Designing a minibinder against the inhibitor of vertebrate lysozyme

The target was the inhibitor of vertebrate lysozyme from Enterobacterales.

Target sequence: MNLCINNLTRRTIFSLLLISGYGYADSNIVTAEQAMNCNTAATPGTGDACPYPLDVEKADESFRKTVSRAMEKAGLGKLWENEGILRGPQTPLEPVAISGVTWLRSSSCEQHNCGEHYIAYLYQPNLKAFVGLYSNGGKKLLIGNPDADQLRFLQSQ

Starting binder sequence: MYAYEDDDNYYVEPDAIGGDPVIVRVPKADVPDPDEEISVEYYAPGDTSRPQQPTFRVSELEFRERR

Modelled complex:
Amino acid sequence: MNLCINNLTRRTIFSLLLISGYGYADSNIVTAEQAMNCNTAATPGTGDACPYPLDVEKADESFRKTVSRAMEKAGLGKLWENEGILRGPQTPLEPVAISGVTWLRSSSCEQHNCGEHYIAYLYQPNLKAFVGLYSNGGKKLLIGNPDADQLRFLQSQ
Amino acid sequence: MYAYEDDDNYYVEPDAIGGDPVIVRVPKADVPDPDEEISVEYYAPGDTSRPQQPTFRVSELEFRERR
């Protein structure tokens, strides 16, 4: 029983050896416009991988302004100021086609409350449009007036 | 488990075994001791059918440069 330590030591040694050869080199997708061409199969943190919303929010003023307006119009301005688009678990911004138009989709939720408190949304940087579905405790609210195809997509999340 | 950080937060990606990519924000104020074991929730927003609550220590994270 006491000898399980040897296995941990071996893993530590391998980890140290791997550090010498591997680092992130890169970039490079940090705006929503760049994310329109991201690689959904790439490992997060590699060069053409789809970015997380937290990175896009920092780098992309148009995204911040568009989302802020949409959240405020939906009555969620206080949420946006305090939590952004909910700062718990979030997925990468990934391109999806809806009715022949490519949108960036993502979702986020409140840590430890993801079943009750979440946002699923679509962003289009060329149209400067943000639409979404907000849920809190089973009460749902539309952000930005999604059309029927967009709403169907958001509800299937 | 990989992570990023800024002045105020850790940003943790739970191991991708069996799941889609997800990142979780952990305020540094919530983790004054990086050797303390903590947990995060990991499942799709709005879907409680497959909850994951991995535990880890901040001192065990593999920090990467943010983009």

Every structure described here, and every gain, loss or lack of change in binding, was computed rather than measured.

The first candidate was Ile23Lys + Arg25Thr. The binder's Ile23 rested against target Tyr52, Leu54 and Gln90 and shared a backbone hydrogen bond with Gln90, while Arg25, in the binder's third strand, touched target Arg87. As far as predicted binding went, the pair was detrimental, and the starting design remained the baseline. The binder could not be placed reliably. A charged lysine may have suited that largely nonpolar patch poorly, although the two substitutions were not separated.

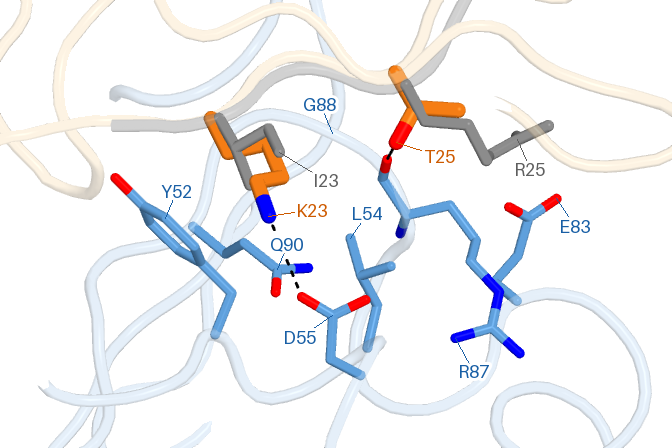
Ile23Lys + Arg25Thr near target Tyr52, Leu54, Arg87 and Gln90, with old side chains in gray, new ones in orange and target residues in blue. Here and below, any dashes link polar atoms that lie close in one sampled model; the text counts only contacts that most of the models share.

Arg25Pro replaced only the arginine lying against target Arg87. The bottom line was improved predicted binding, and this candidate became the baseline. The proline sat against target Gly88, while binder Ile23 lost its contact with target Leu54. Proline restricts backbone rotation, so it may have held this strand in a shape that suited the target loop.

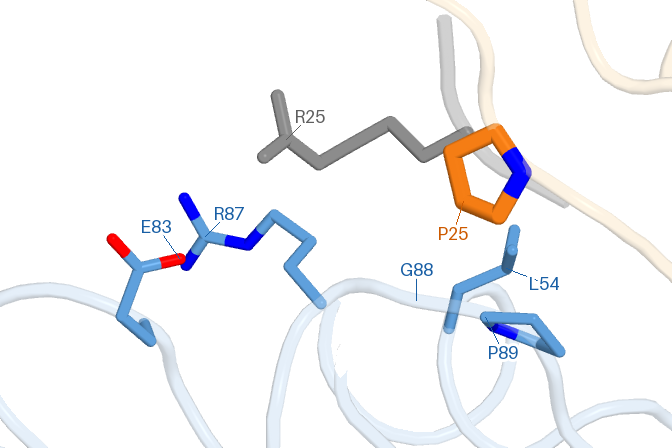
Arg25Pro beside target Arg87, Gly88 and Pro89.

Pro21Tyr changed a binder loop residue that touched two target prolines, Pro44 and Pro92. Predicted affinity went down, and the substitution was dropped. The binder shifted, leaving the tyrosine just grazing target Lys140, and binder Glu13 and Val22 lost their packing against target Tyr52 and Gln90, respectively. The loop, as it then stood, probably could not fit the larger ring into the old site.

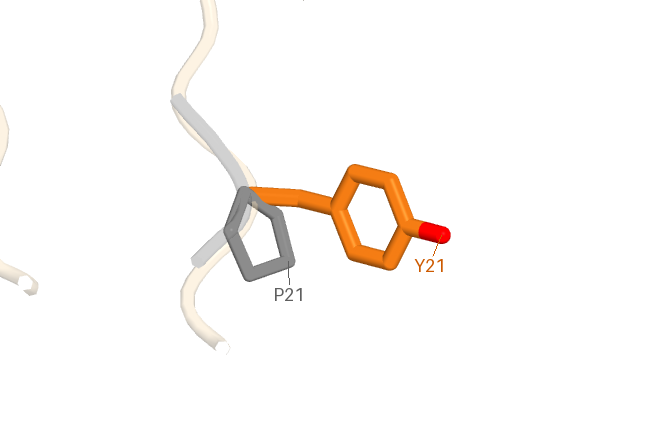
Pro21Tyr with the two binders superimposed and no target residue near enough to draw.

Pro21Thr + Arg66Phe removed the same proline along with a loop arginine that formed a salt bridge to target Asp55, close to the like-charged target Lys58. I'd call this pair a heavy loser for predicted binding, and the baseline stood. The binder adopted a different placement, in which Thr21 brushed target Gly138 and Lys140 and Phe66 found no lasting partner. Giving up two separate points of attachment plausibly let it move.

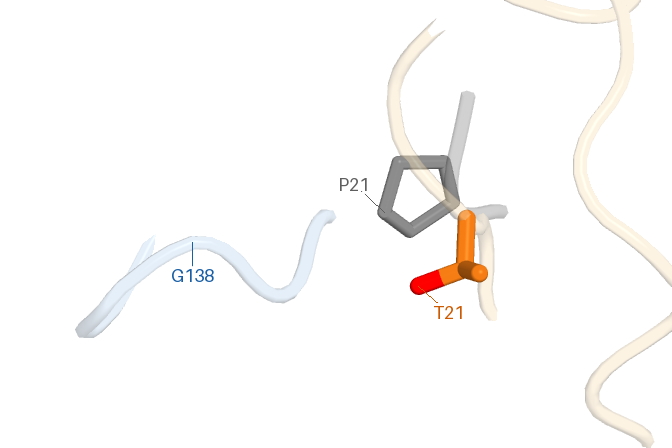
Pro21Thr near target Gly138, with the two binders superimposed.

Arg67Ser shortened the binder's C-terminal residue, which lay against target Gly45. On the matter of this substitution, predicted binding was essentially unaffected, and the baseline kept its arginine. Serine made no persistent contact, which suggested that the terminal contact contributed little.

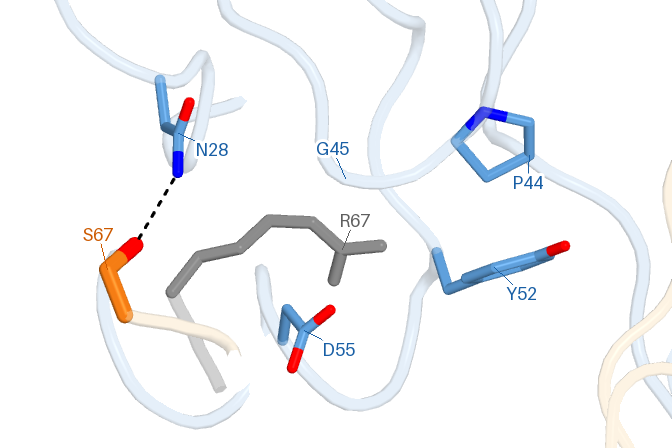
Arg67Ser with target Pro44, Gly45, Tyr52 and Asp55.

Pro14Ala + Pro25Glu replaced two binder prolines. Pro14, in a loop, had no consistent contact with the target, whereas Pro25 touched target Gly88. The pair was expected to weaken the complex greatly and was not kept. No dependable arrangement of the complex emerged. Lost backbone rigidity at either site, or the added negative charge, could have been responsible.

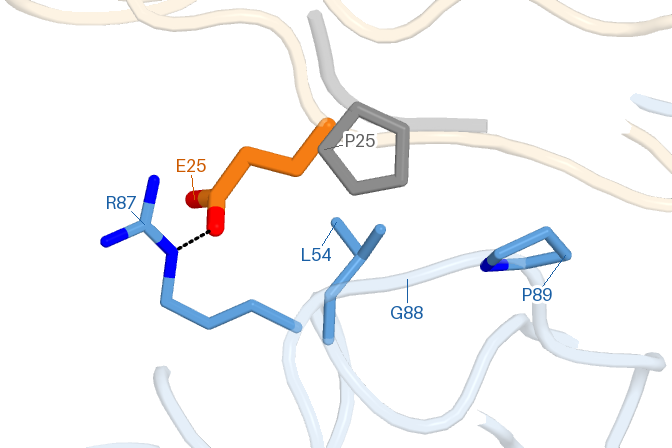
Pro25Glu beside target Leu54, Arg87, Gly88 and Pro89.

Ile23Trp enlarged the binder loop residue that packed against target Tyr52 and Gln90 and hydrogen-bonded to the latter's backbone. As far as binding the target went, it was predicted to be severely detrimental, so isoleucine stayed. The complex was too uncertain for new contacts to be assigned. The simplest inference was that the indole ring needed more room than was available where the two backbones met.

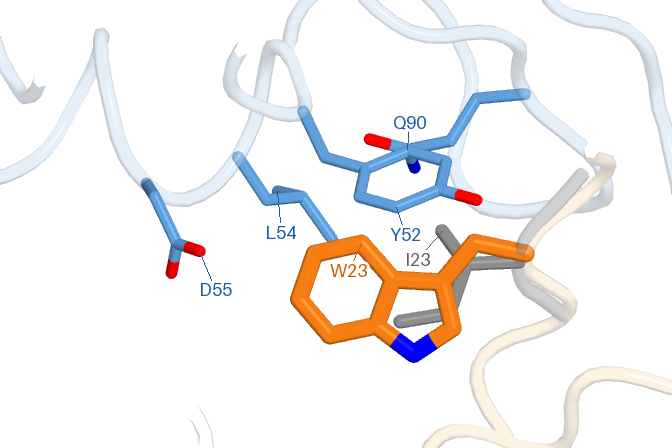
Ile23Trp among target Tyr52, Leu54, Asp55 and Gln90.

Asp20Gly + Pro21Tyr altered neighboring residues in a binder loop. Asp20 had no regular target partner, and Pro21 still touched target Pro44 and Pro92. The bottom line was better predicted binding, and both substitutions entered the baseline. Gly20 made no lasting contact either, but Tyr21 now lay against target Ala42, Thr43, Pro44 and Pro92. Since the tyrosine alone had been unfavorable, its value depended on its neighbor. Glycine's flexibility, or the removal of aspartate's charge, probably allowed the ring to settle onto this surface.

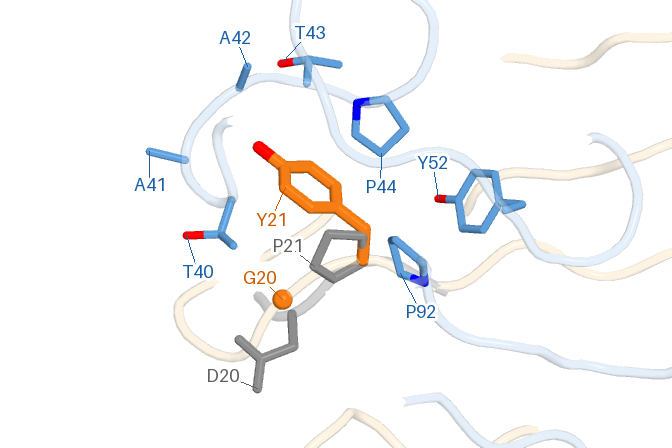
Asp20Gly + Pro21Tyr with target Ala42, Thr43, Pro44 and Pro92.

Tyr42Ile + Tyr43Phe changed another binder loop, where Tyr42 touched target Pro89 and Tyr43 touched target Cys114. Predicted affinity went up, and the pair was carried forward. Ile42 had no stable contact, while Phe43 nestled against target Pro89, Gln90, Thr91, Ser107 and Cys109. Binder Thr48 also gained contacts with target Ser107 and Tyr118, including a hydrogen bond to the serine. Without a hydroxyl to accommodate, the ring at binder position 43 may have fitted more snugly, though this candidate alone could not apportion the credit.

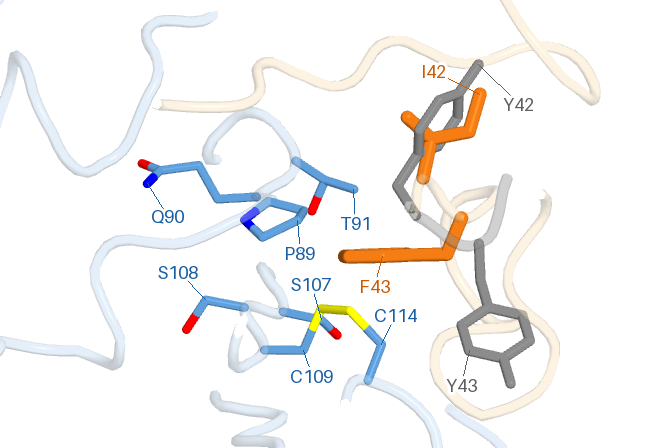
Tyr42Ile + Tyr43Phe with target Pro89, Gln90, Thr91, Ser107, Cys109 and Cys114.

Glu41Leu + Glu65Gln removed two negative charges from the binder. Glu41 hydrogen-bonded to the backbone of target His112, Asn113 and Cys114, packed against that histidine and cysteine, and bonded through its own backbone to target Gln111. Glu65 had no steady partner. I'd call the pair a loser for predicted binding by a wide margin, and it was discarded. Leu41 kept only the Gln111 bond and the His112 contact, and Gln65 remained unengaged. Binder Tyr21 and Phe43 also lost some of their partners. Leucine's side chain cannot accept hydrogen bonds from backbone amides, making position 41 the likelier cause.

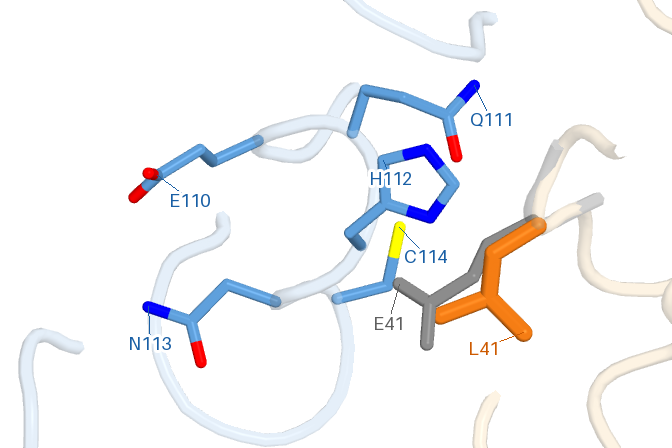
Glu41Leu beside the target segment from Glu110 to Cys114.

Arg66Asp reversed the charge of the binder residue paired with target Asp55. On the matter of this reversal, predicted binding suffered, and arginine was retained. Asp66 only skimmed target Asn28 and Gly45, and binder Thr48 lost its hold on target Ser107. The salt bridge apparently mattered more than any repulsion between the arginine and target Lys58.

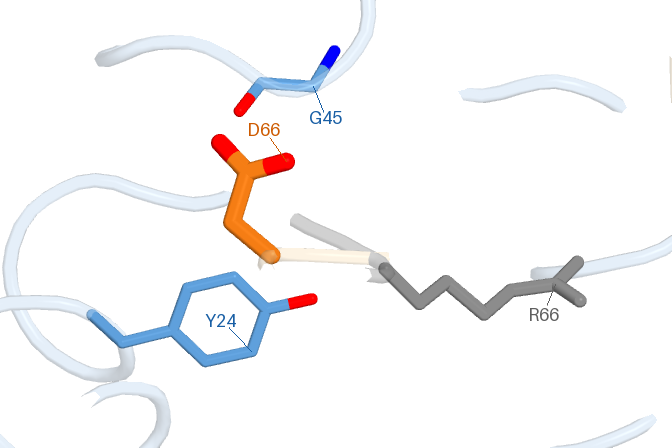
Arg66Asp near target Tyr24 and Gly45, with the two binders superimposed.

Ile23Val + Phe43Tyr trimmed one binder side chain and added a hydroxyl to another. In this baseline Ile23 touched target Tyr52, Leu54 and Gln90, while Phe43 touched target Pro89 through Thr91, Ser107 and Cys109. The pair was expected to weaken the complex and was set aside. Val23 kept the backbone bond to target Gln90 but no longer reached Leu54. Tyr43 hydrogen-bonded to target Ser107 and met Cys114 but left Gln90 and Thr91, and binder Thr48 parted from target Ser107 and Tyr118. The new hydrogen bond seemingly did not repay these losses.

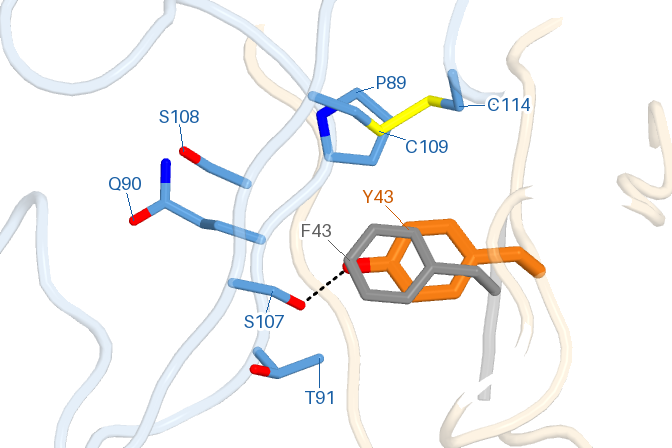
Phe43Tyr among target Pro89, Gln90, Thr91, Ser107, Cys109 and Cys114.

Glu65Met + Arg66Tyr replaced the binder's unengaged glutamate and the arginine that bridged to target Asp55. As far as predicted binding went, this was highly detrimental, and the baseline was unchanged. No trustworthy placement was found. Loss of the salt bridge was a reasonable explanation, consistent with Arg66Asp, but a contribution from the methionine could not be excluded.

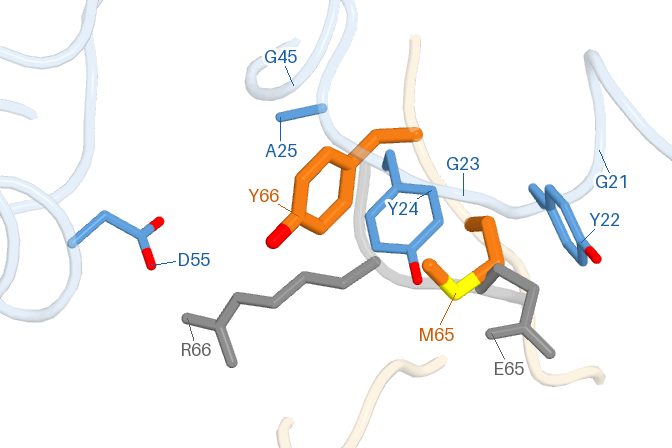
Glu65Met + Arg66Tyr overlaid on the baseline complex, near target Tyr22, Tyr24, Gly45 and Asp55.

Glu41Ser + Arg66Phe changed both the binder glutamate that gripped the target loop from Gln111 to Cys114 and the arginine paired with target Asp55. The bottom line was much poorer predicted binding, and neither substitution was kept. The binder's position was too doubtful to read contacts from. Serine was probably too short to reproduce glutamate's hydrogen bonds, and phenylalanine offered no charge for a salt bridge.

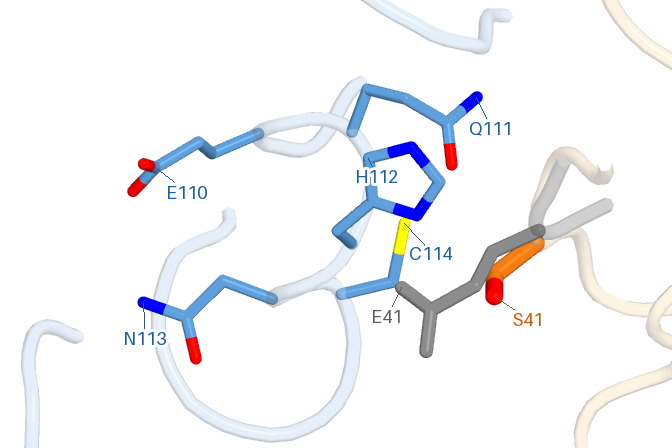
Glu41Ser overlaid on the baseline complex, beside target Gln111, His112, Asn113 and Cys114.

Glu13Asn + Ser49Asn introduced two amides. Glu13, in the binder's second strand, both packed against and hydrogen-bonded to target Tyr52, while loop residue Ser49 lightly touched target Cys114 and Gly115. Predicted affinity fell, so the baseline held. Asn13 kept the hydrogen bond without the packing, and Asn49 stayed peripheral. Binder Tyr21 gained a backbone bond to target Tyr52 but left Ala42, Thr43 and Pro44. The lost packing may have outweighed both that bond and a new salt bridge from binder Asp6 to target Lys58.

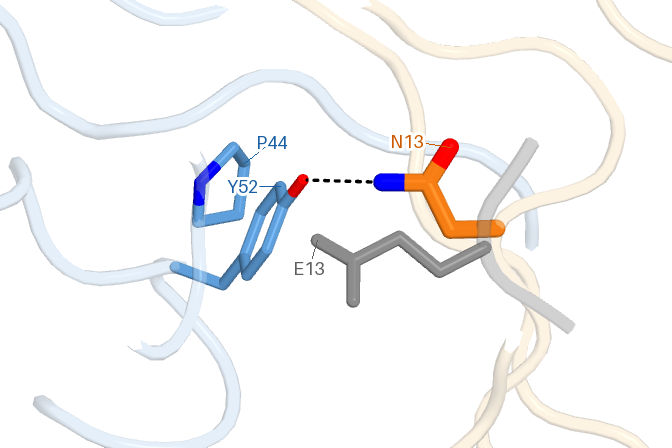
Glu13Asn with target Pro44 and Tyr52.

Ile42Tyr restored the binder's original residue at a position where isoleucine made no sustained target contact. I'd call it a winner for predicted binding, and it became the baseline. Tyr42 only grazed target Pro89, Cys109 and Cys114, but binder Phe43 exchanged target Pro89 for Cys114 and Tyr118, and binder Thr48 gained a hydrogen bond to the backbone of target Gln157. Binder Val22 lost its packing against target Pro89 and Gln90. The benefit may therefore have come indirectly, through repositioning of the loop. This candidate also showed that the earlier paired gain had not required Tyr42Ile, leaving Tyr43Phe as the useful substitution.

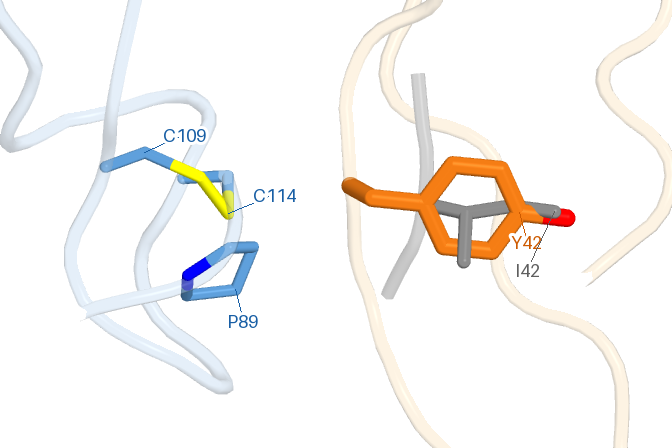
Ile42Tyr near target Pro89, Cys109 and Cys114.

Ile23Phe + Phe43Tyr enlarged two binder residues. Ile23 now touched target Tyr52 and Gln90, and Phe43 touched target Cys109, Cys114 and Tyr118. On the matter of this pair, predicted binding suffered badly, and it was rejected. Phe23 kept its predecessor's contacts and reached target Leu54, while Tyr43 traded target Tyr118 for a hydrogen bond to the Gly115 backbone. However, binder Tyr21, Val22 and Glu41 lost hydrogen bonds to target Ala41, Tyr52 and Cys114, respectively. The extra bulk may have disturbed the fit across the interface.

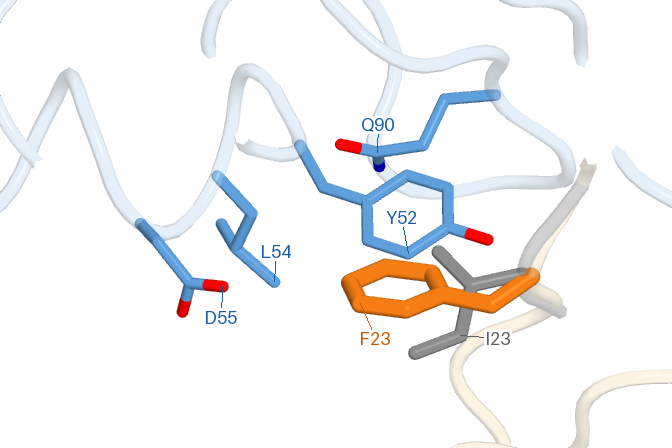
Ile23Phe among target Tyr52, Leu54, Asp55 and Gln90.

Val22Asn put a polar side chain on a binder loop residue whose backbone hydrogen-bonded to target Tyr52. It was expected to weaken the complex substantially, and valine stayed. The backbone bond survived, but binder Tyr21 lost its bond to target Ala41 and its contact with Ala42, and binder Phe43 moved from target Tyr118 toward Pro89, Thr91 and Ser107. The residue's own contacts did not explain the result. Valine's branched side chain may have favored a backbone shape that positioned its neighbors.

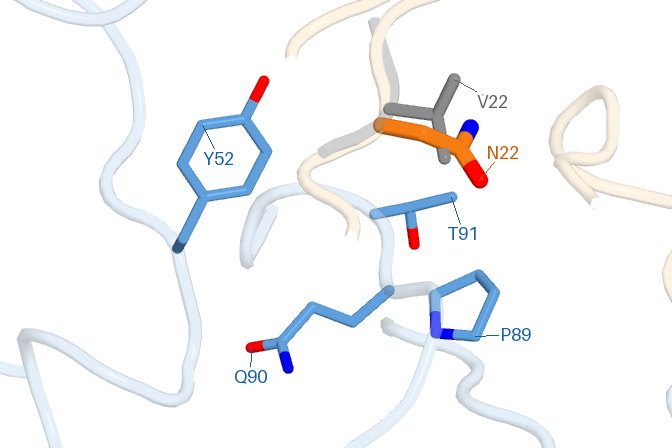
Val22Asn with target Tyr52, Pro89, Gln90 and Thr91.

Pro25Gly removed the binder ring that rested on target Gly88. As far as predicted binding went, it was strongly detrimental, and proline was retained. Gly25 formed a backbone hydrogen bond with target Arg87, yet binder Tyr21 lost its bond to target Ala41, and binder Glu41 lost those to target Asn113 and Cys114. As with the other variants at this position, the result fitted the idea that a restrained backbone helped align the interface.

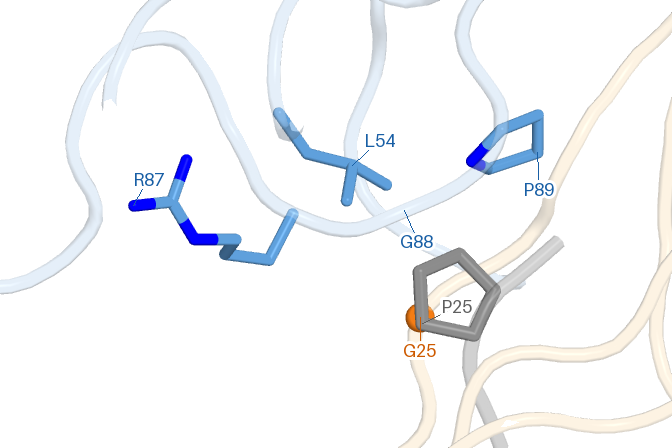
Pro25Gly beside target Leu54, Arg87, Gly88 and Pro89.

The best design overall was the baseline established by Ile42Tyr, which differed from the start by Asp20Gly + Pro21Tyr + Arg25Pro + Tyr43Phe. Its predicted binding was far better than that of the starting design, and its interface was modeled with confidence.

Final binder sequence: MYAYEDDDNYYVEPDAIGGGYVIVPVPKADVPDPDEEISVEYFAPGDTSRPQQPTFRVSELEFRERR

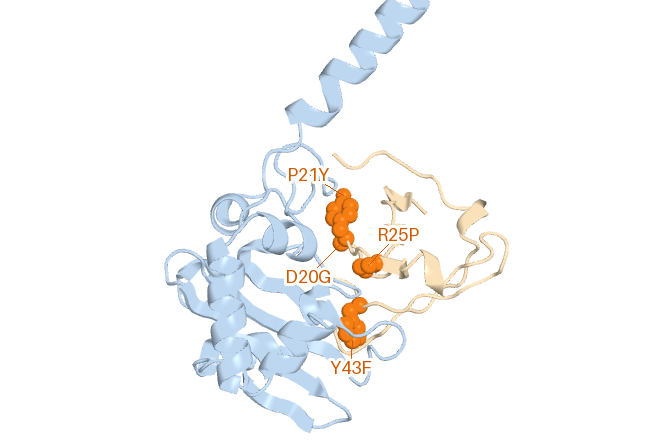
The whole final complex, with the target in pale blue, the binder in pale orange and the side chains that differ from the start as orange spheres.

Taken together, the predictions favored a binder whose residues 20 to 25 closely followed the target's loops. That meant tyrosine at 21, against target Ala42 through Pro44 and Pro92, provided glycine preceded it. It also meant valine at 22, a medium-sized nonpolar isoleucine at 23 against target Tyr52 and Gln90, and a rigid proline at 25 on target Gly88. In the other main binder loop, they favored glutamate at 41 to accept hydrogen bonds from the backbone of target Asn113 and Cys114, tyrosine over isoleucine at 42, and phenylalanine at 43 against target Cys109, Cys114 and Tyr118. Binder Arg66 supplied a positive charge for target Asp55, with supporting contacts from binder Glu13 to target Tyr52 and from binder Thr48 to target Tyr118 and Gln157.

Binder position 67 tolerated serine, but the predictions disfavored tryptophan at 23, asparagine at 22, glycine at 25 and a negative charge at 66. On the less direct evidence of paired substitutions, they also disfavored lysine, valine or phenylalanine at 23, leucine or serine at 41, and aromatic rings at 66. A new hydrogen bond was generally not favored when it came at the expense of the surrounding fit.